The target is an ASCH domain-containing protein from Actinomycetes.

Target sequence: MPRLMSVSLTEAAVVARTKTVTRRMGWLNLKDGDRLTLCRKVMGRKKGEPLVRIVDVEIVSVRREPLWLITPPEVAREGFPDWSPATFIEFFCASHKGCLPDSLVTRIEWRYIETDRQDNAQ

Starting binder sequence: GASKDPKALIDKFVKEFEEYLKKQRKEYKDDPEEFKKFLKELKEMVKEDGDFPPIFLEIIDKFMAEV

A model of the two together, with the target as the first chain:
């Protein structure tokens, strides 16, 4: 069963399929060819609404690298097309306790798996 | 500028998250066990989400303790 990943701040970019890269502090066991299910952002759920899966993705690249290596095209692929790398790095470090620009992060790249239906209506 | 300030954006997200949880607590007022379940599921999602500040976990725990 695919692991679940929340894409809370970048859901619109996932829906538009423009986000193809994400950086996380963990996910160290992830490998090329693994599948993830990307989920609806946390703050948008209404009372009684189940967790909503957005789309499945297949991992095409996983590597550990310093955060500061991010480039302007990759910032756009992270879902922040109007941000500089410096702005992204500042946001990331403020969002992750203890993270510094030279901290190693897991860079995850994916391609979208499109199906006619993501679930079998039960 | 202020609109490009990541720390200010995070503070805004924290405030919005707190207000969101207050609204959910009101919506679940007749079903506190379902509110606890909602908070538990939300906590797991935040723990795995690289897009949210880690302080969100502390906020969820505060709401959970008040149930």
């Amino acid at each position: 069963m695919p692991r679940l990943m929340s894409v809370s701040l970048t859901e619109a970019a996932v829906v538009a399929r423009t986000k193809t890269v994400t950086r996380r502090m963990g996910w160290l066991n992830l490998k090329d060819g693994d599948r993830l299910t990307l989920c609806r952002k946390v703050m948008g759920r209404k009372k009684g609404e189940p967790l909503v899966r957005i789309v499945d993705v297949e991992i095409v690249s996983v590597r550990r690298e310093p955060l500061w290596l991010i480039t302007p095209p990759e910032v756009a692929r992270e879902g922040f097309p109007d941000w500089s790398p410096a702005t992204f790095i500042e946001f990331f470090c403020a969002s992750h306790k203890g993270c510094l620009p030279d901290s190693l992060v897991t860079r995850i790249e994916w391609r979208y798996i499109e199906t006619d239906r993501q679930d079998n209506a039960q | 500028g202020a609109s490009k300030d990541p720390k200010a954006l995070i503070d805004k997200f924290v405030k919005e998250f707190e207000e969101y949880l207050k609204k959910q607590r009101k919506e679940y007022k007749d079903d506190p066990e379902e509110f606890k379940k909602f908070l538990k599921e939300l906590k797991e999602m935040v723990k795995e989400d690289g897009d949210f500040p880690p302080i969100f976990l502390e906020i969820i725990d505060k709401f959970m303790a008040e149930v």

All structures and binding effects described here are model predictions, and experiments might show something different.

The first trial makes the substitution E48->N in helix 2 of the binder. The starting design has no reliable placement on the target, so E48 has no assignable partners. Computed binding is essentially unchanged, and the starting design remains the incumbent. Exchanging the acid for a shorter, neutral amide leaves the placement uncertain.

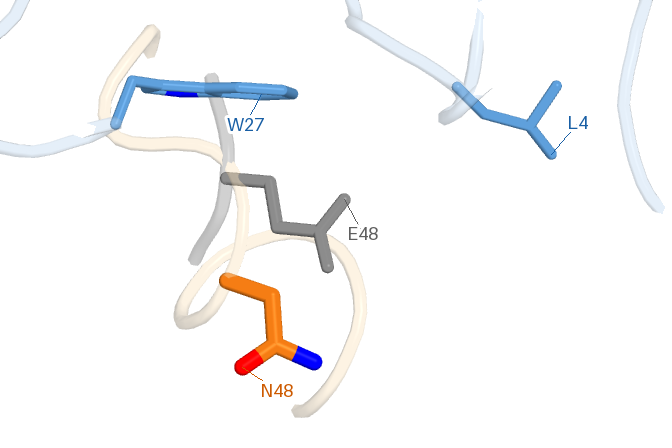
E48->N near target L4 and W27, with the old side chain in gray, the new one in orange and target residues in blue. Here and below, any dashes link polar atoms that lie close in one sampled model; some don't hold up in repeat predictions, and the text doesn't count them.

The second trial, D49->H + F52->L, replaces an acid in helix 2 and an aromatic residue in the following loop, neither with defined contacts. The pair is predicted to weaken binding and is dropped. With no dependable model of the complex, the loss cannot be traced to either substitution.

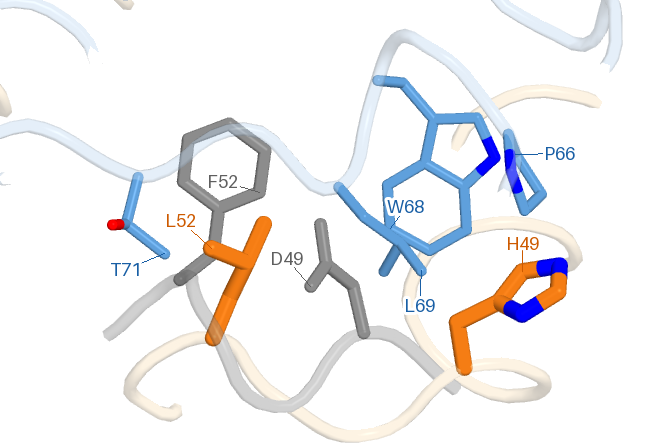
D49->H + F52->L, with the old binder laid onto the new pose, near target P66, W68, L69 and T71.

The third trial changes that same aspartate alone, through D49->Q. Computed binding goes down. Glutamine is longer and uncharged, so the charge or reach of aspartate may matter, although the pose is too uncertain to show how.

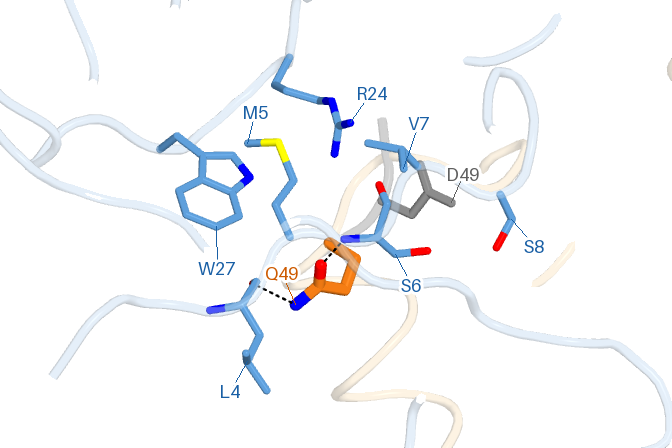
D49->Q with target residues L4 through S8, R24 and W27.

In the fourth trial, P6->R + Y28->F alters two helix 1 residues whose partners are unknown. The variant underperforms in silico and is set aside. It trades a rigid ring for a flexible cation and removes a hydroxyl, but no trustworthy contacts emerge to explain the result.

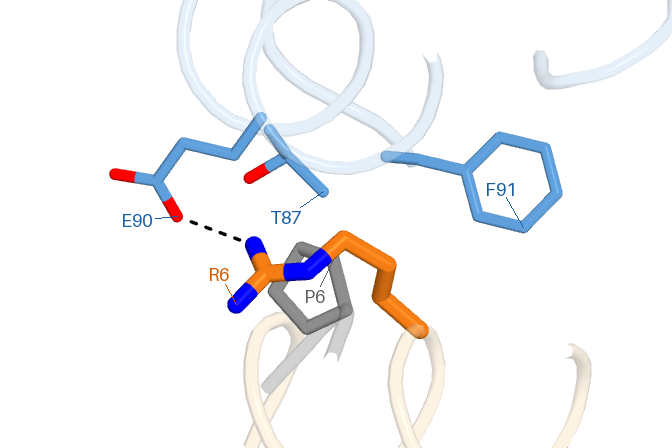
P6->R beside target T87, E90 and F91.

The fifth trial, L9->V + E16->M, also concerns two residues of the binder's helix 1 without established contacts. Together the substitutions are predicted to diminish binding, and neither is kept. Docking stays ambiguous. Valine generally suits a helix less well than leucine, but its effect cannot be separated from that of replacing the glutamate.

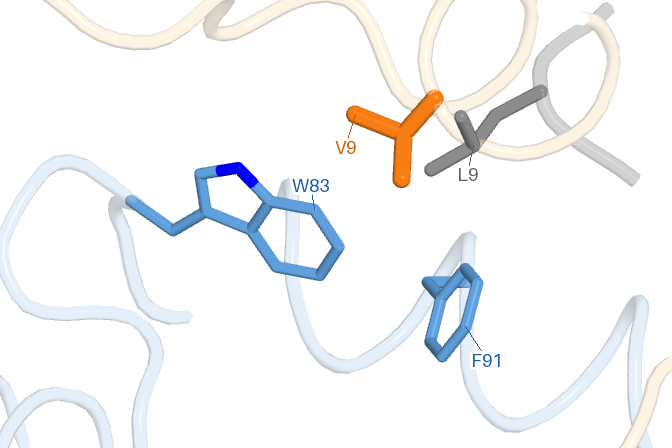
Binder L9->V beside target W83 and F91.

The sixth trial combines F13->L + D49->E, shrinking a hydrophobic residue in helix 1 and lengthening the acid in helix 2, neither yet placed against the target. Computed binding falls, and the incumbent stands. The pose is unresolved. Keeping a negative charge at position 49 may not be enough, though the change at position 13 could equally be responsible.

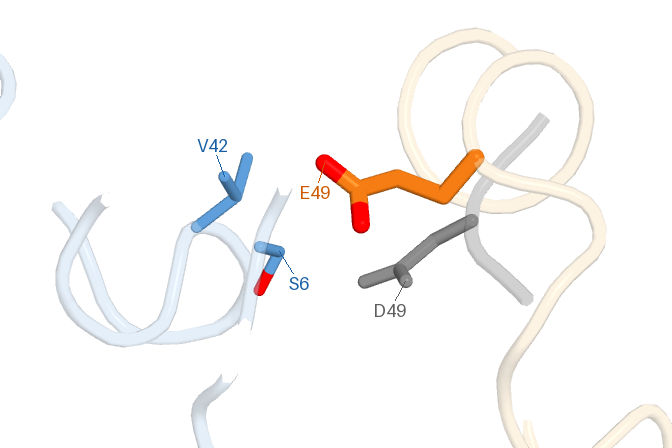
D49->E near target S6 and V42, with the old binder laid onto the new pose.

The seventh trial, E27->K, reverses the charge of a helix 1 residue with no identified partner. This is predicted to destabilize the complex, so the glutamate stays. The variant has no settled orientation, which leaves the cause open.

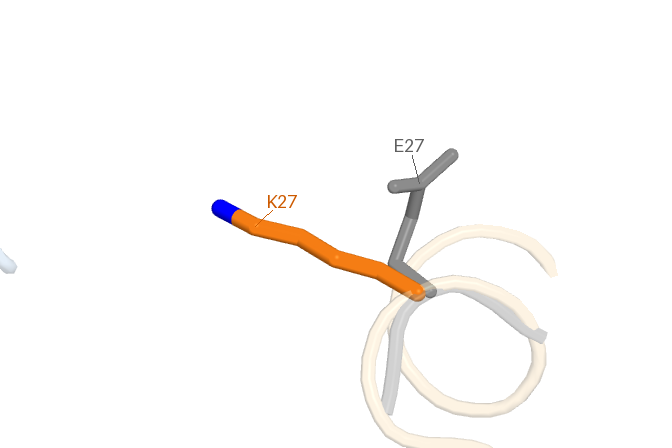
E27->K, with the old binder laid onto the new pose and no target residue close enough to draw.

The eighth trial, Q24->L + I55->Q, makes a polar site in helix 1 hydrophobic and a hydrophobic site in helix 3 polar. Neither original residue has assignable contacts. The pair is predicted to strengthen binding, and the variant becomes the incumbent. The binder now adopts a defined pose, in which its L24 rests against target K46 while Q55 makes no persistent contact. Leucine may cover the hydrocarbon stem of the lysine, and glutamine may suit an exposed site better than isoleucine, but their contributions are not separated.

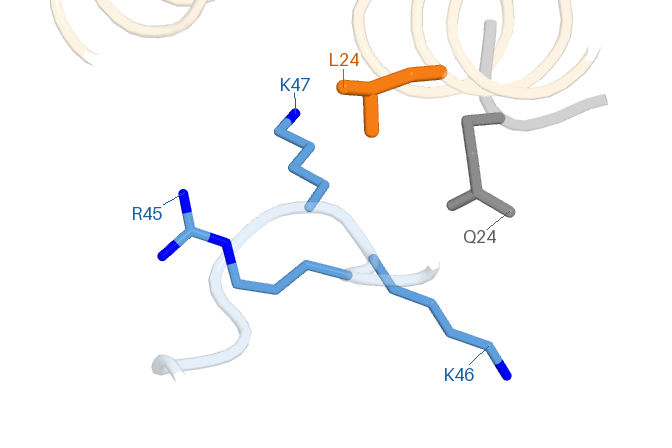
Q24->L alongside target R45, K46 and K47.

The ninth trial makes V46->M in helix 2, where the binder's valine lies against target V42. Computed binding holds roughly level, and the substitution is not adopted. Methionine meets the same V42, while binder F13 shifts from target S8 and M43 to F91. Either nonpolar side chain appears adequate for this contact.

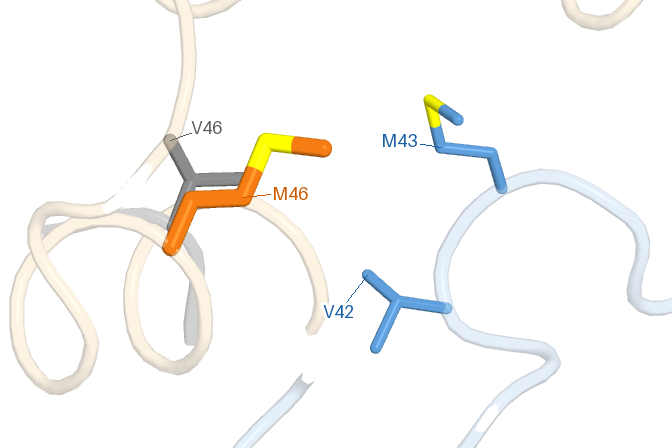
V46->M next to target V42 and M43.

The tenth trial is F38->K + F52->L. Binder F38, in helix 2, leans on target R45, and the loop residue F52 nestles among target S6, S8 and V42. Computed binding drops sharply, and both phenylalanines are retained. The variant loses its defined pose. Lysine would bring a positive charge close to R45, and leucine would offer less surface than the aromatic ring; either or both could account for the damage.

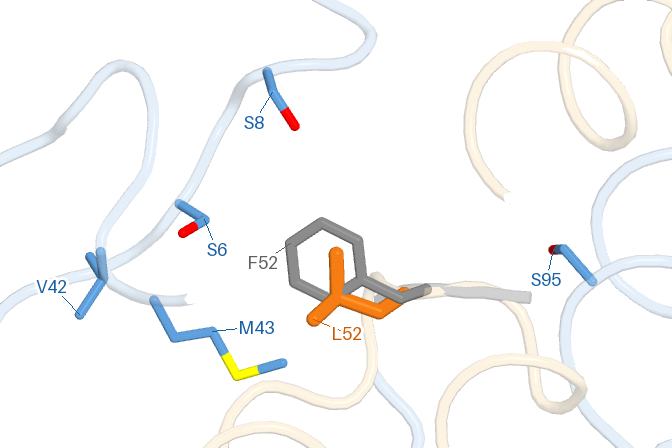
F52->L among target S6, S8, V42, M43 and S95.

The eleventh trial introduces P54->D at the start of helix 3, where the proline touches target S95 and K97. It is predicted to boost binding greatly and is carried forward. D54 forms a backbone-to-backbone hydrogen bond with target S95, sits against S95 and H96, and hydrogen-bonds to the backbone of K97. Elsewhere, binder D51 gains a hydrogen bond to target S6 and binder E27 reaches target K46, while binder F13 and L42 give up some packing. Proline lacks a backbone NH, so replacing it plausibly frees a hydrogen-bond donor, and the short carboxylate adds an acceptor for the target's main chain.

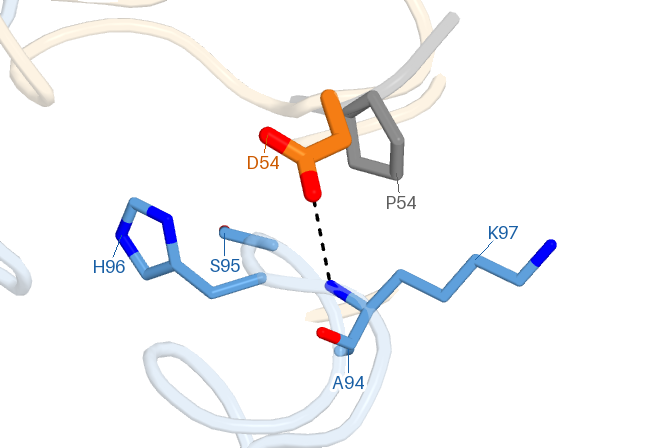
P54->D with target A94, S95, H96 and K97.

The twelfth trial makes D49->L. In the incumbent, this helix 2 aspartate forms a salt bridge with target R24 and lies against S6, hydrogen-bonding to that residue's backbone. Its own backbone bonds to target R24 and W27. The substitution is predicted to destabilize the complex severely and is rejected. No reliable pose survives. Leucine is similar in size but can neither pair with arginine nor accept a side-chain hydrogen bond, which suggests that the carboxylate is an anchor. The earlier losses with histidine, glutamine and glutamate fit a need for a short acid, though only glutamine is tested alone among those three.

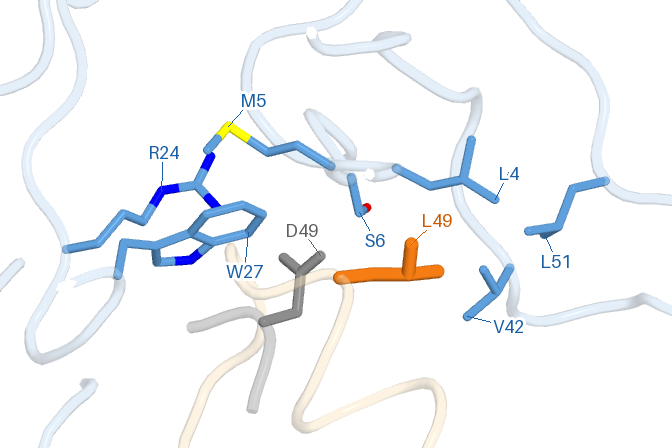
D49->L amid target residues including S6, R24, W27 and V42.

In the thirteenth trial, S3->L changes a residue in the binder's N-terminal loop that has no lasting contact with the target. The variant performs about as well as the incumbent in silico and does not replace it. Leucine only grazes target W83, probably burying too little surface to matter.

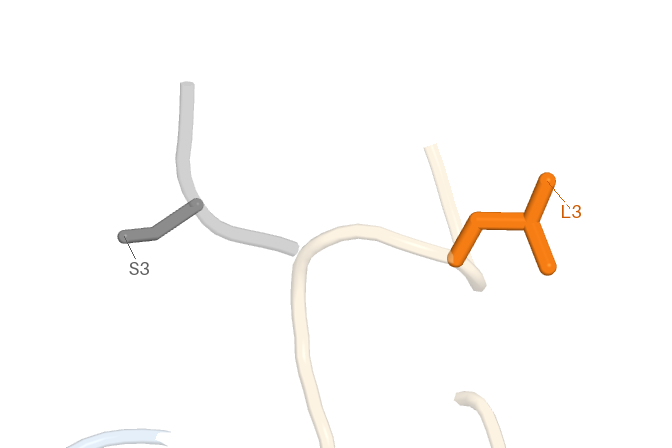
S3->L, with the old binder laid onto the new pose and no target residue within drawing range.

The fourteenth trial, D54->R, replaces the aspartate that engages target S95, H96 and the backbone of K97. Computed binding declines, so D54 stays. Arginine keeps the main-chain bond to S95, adds a bond to the backbone of target A94 and lies against S95 and K97, but the bond to the K97 backbone disappears. Binder G50 gains a backbone hydrogen bond to target H96, and binder P53 leaves S95. The likely costs are the missing acceptor and a positive charge beside a lysine, implying that aspartate offers more than a backbone NH.

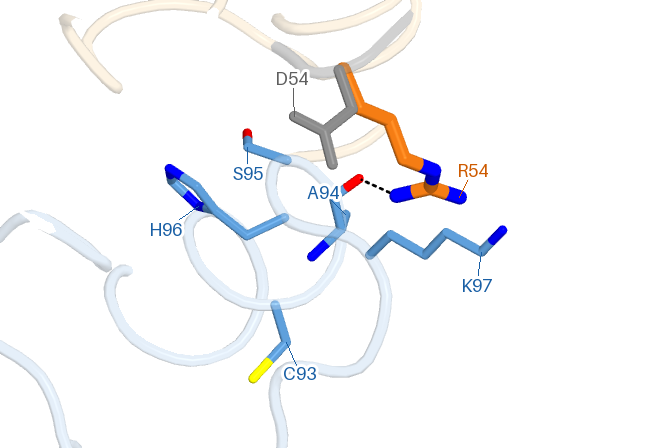
D54->R beside target residues C93 through K97.

The fifteenth trial is L9->R + D31->T. Binder L9, in helix 1, contacts the rings of target W83 and F91, and the loop residue D31 forms a salt bridge with target K47. Predicted binding hardly moves, and the incumbent is kept. R9 hydrogen-bonds to the backbone of target L9 and meets F80, while T31 hydrogen-bonds to K47. Binder F13 also gains contact with target M43, and binder F17 and Y20 with V42. The new interactions may roughly repay those surrendered.

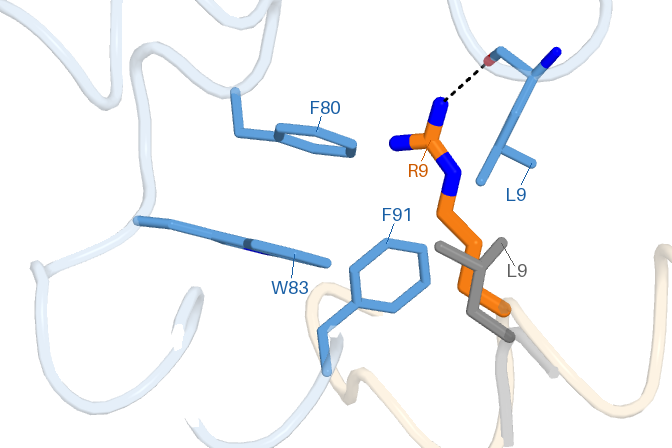
Binder L9->R with target L9, F80, W83 and F91.

The sixteenth trial, G1->S + A2->L, alters the binder's tip, where both residues brush target D82 and A2 also skims W83. There is no appreciable change in computed binding, and neither substitution is retained. The new residues find no steady partners, suggesting that the terminus contributes little to recognition.

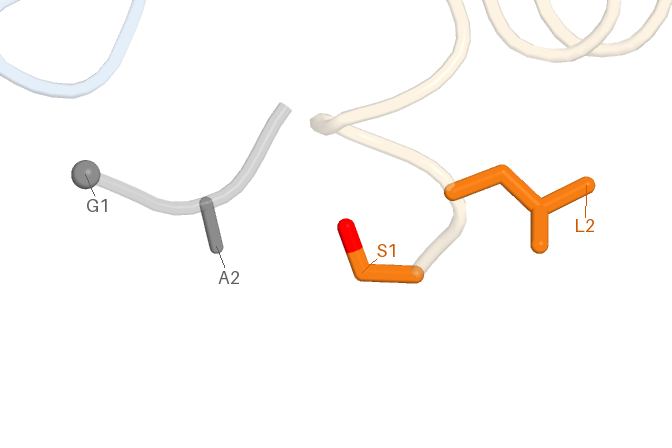
G1->S + A2->L, with the old binder laid onto the new pose and no target residue near enough to show.

The seventeenth trial makes F17->A + E48->N. Binder F17, in helix 1, presses on target M43, and E48 lies at the edge of contact with target W27. The variant outperforms the incumbent in silico and takes its place. A17 and N48 touch those respective partners only lightly. Binder F13 moves from target L9 to M43, and binder F52 loses contact with target S6. Removing a bulky ring may let helix 1 settle differently around M43. E48->N is neutral in the first trial, but that binder has no defined pose, so the gain cannot safely be assigned to alanine alone.

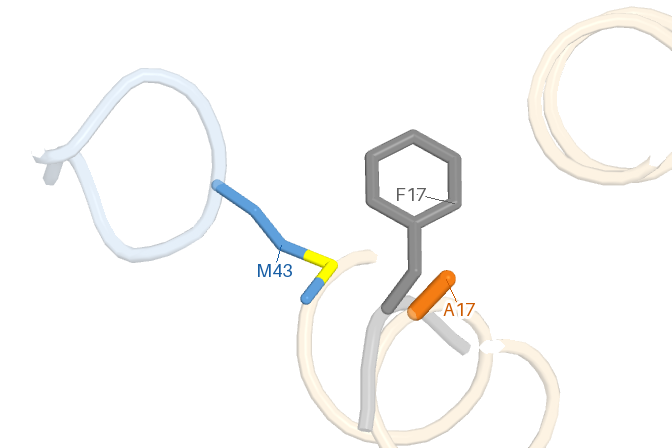
F17->A next to target M43.

The eighteenth trial, F13->I, replaces the helix 1 ring that now rests on target M43. It is predicted to stabilize the complex and is adopted. I13 contacts target L9, binder F52 picks up M43, and binder D54 loses its packing against target H96. The smaller, branched side chain may fit against L9 while leaving room for F52 to reach the methionine.

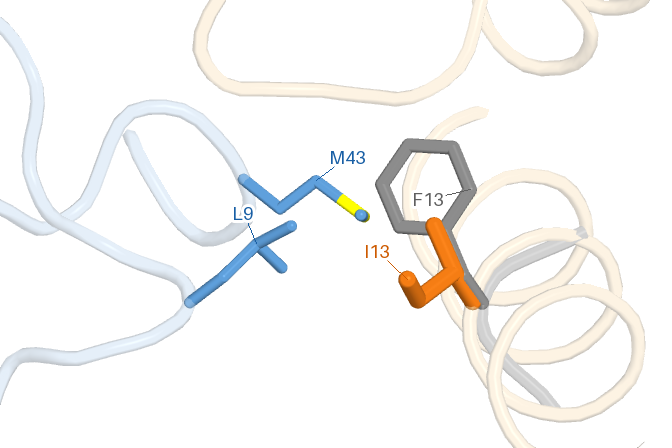
F13->I with target L9 and M43.

This last incumbent is the best design overall. It carries F13->I + F17->A + Q24->L + E48->N + P54->D + I55->Q, far outperforms the starting design in silico, and has a confidently predicted interface.

Final binder sequence: GASKDPKALIDKIVKEAEEYLKKLRKEYKDDPEEFKKFLKELKEMVKNDGDFPDQFLEIIDKFMAEV

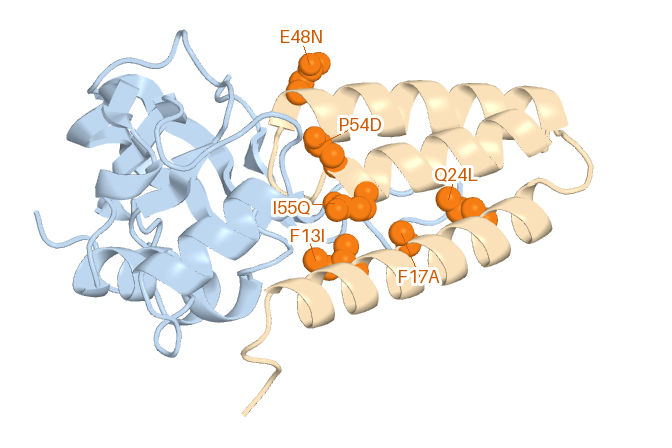
The whole final complex, with the target in pale blue, the binder in pale orange and side chains that differ from the start as orange spheres.

The predictions favor, most clearly, short acidic side chains at binder positions 49 and 54. D49 pairs with target R24 and bonds to the backbone of S6, while D54 engages the main chain of target S95 and K97. In the final model, binder D51 reinforces this polar network at target R24, S6 and S8, though it is never varied, and binder Q55 bonds to the backbone of target A94.

Around these anchors, the models favor nonpolar packing in which fit seems to count for more than bulk. Binder F52 spans target S8, L9, V42 and M43, accompanied by the smaller I13 against target L9 and A17 against M43. Binder Y20, L24, Y28 and F38 lay aromatic or aliphatic surfaces along the target loop from M43 to K47. Binder P6, L9 and I10 cover the patch around target F91, although position 9 tolerates arginine when paired with D31->T.

The predictions argue against replacing D49, against proline or arginine at position 54, and against exchanging F38 and F52 together for lysine and leucine. Larger side chains at the binder's N-terminus, or methionine at position 46, bring no computed advantage.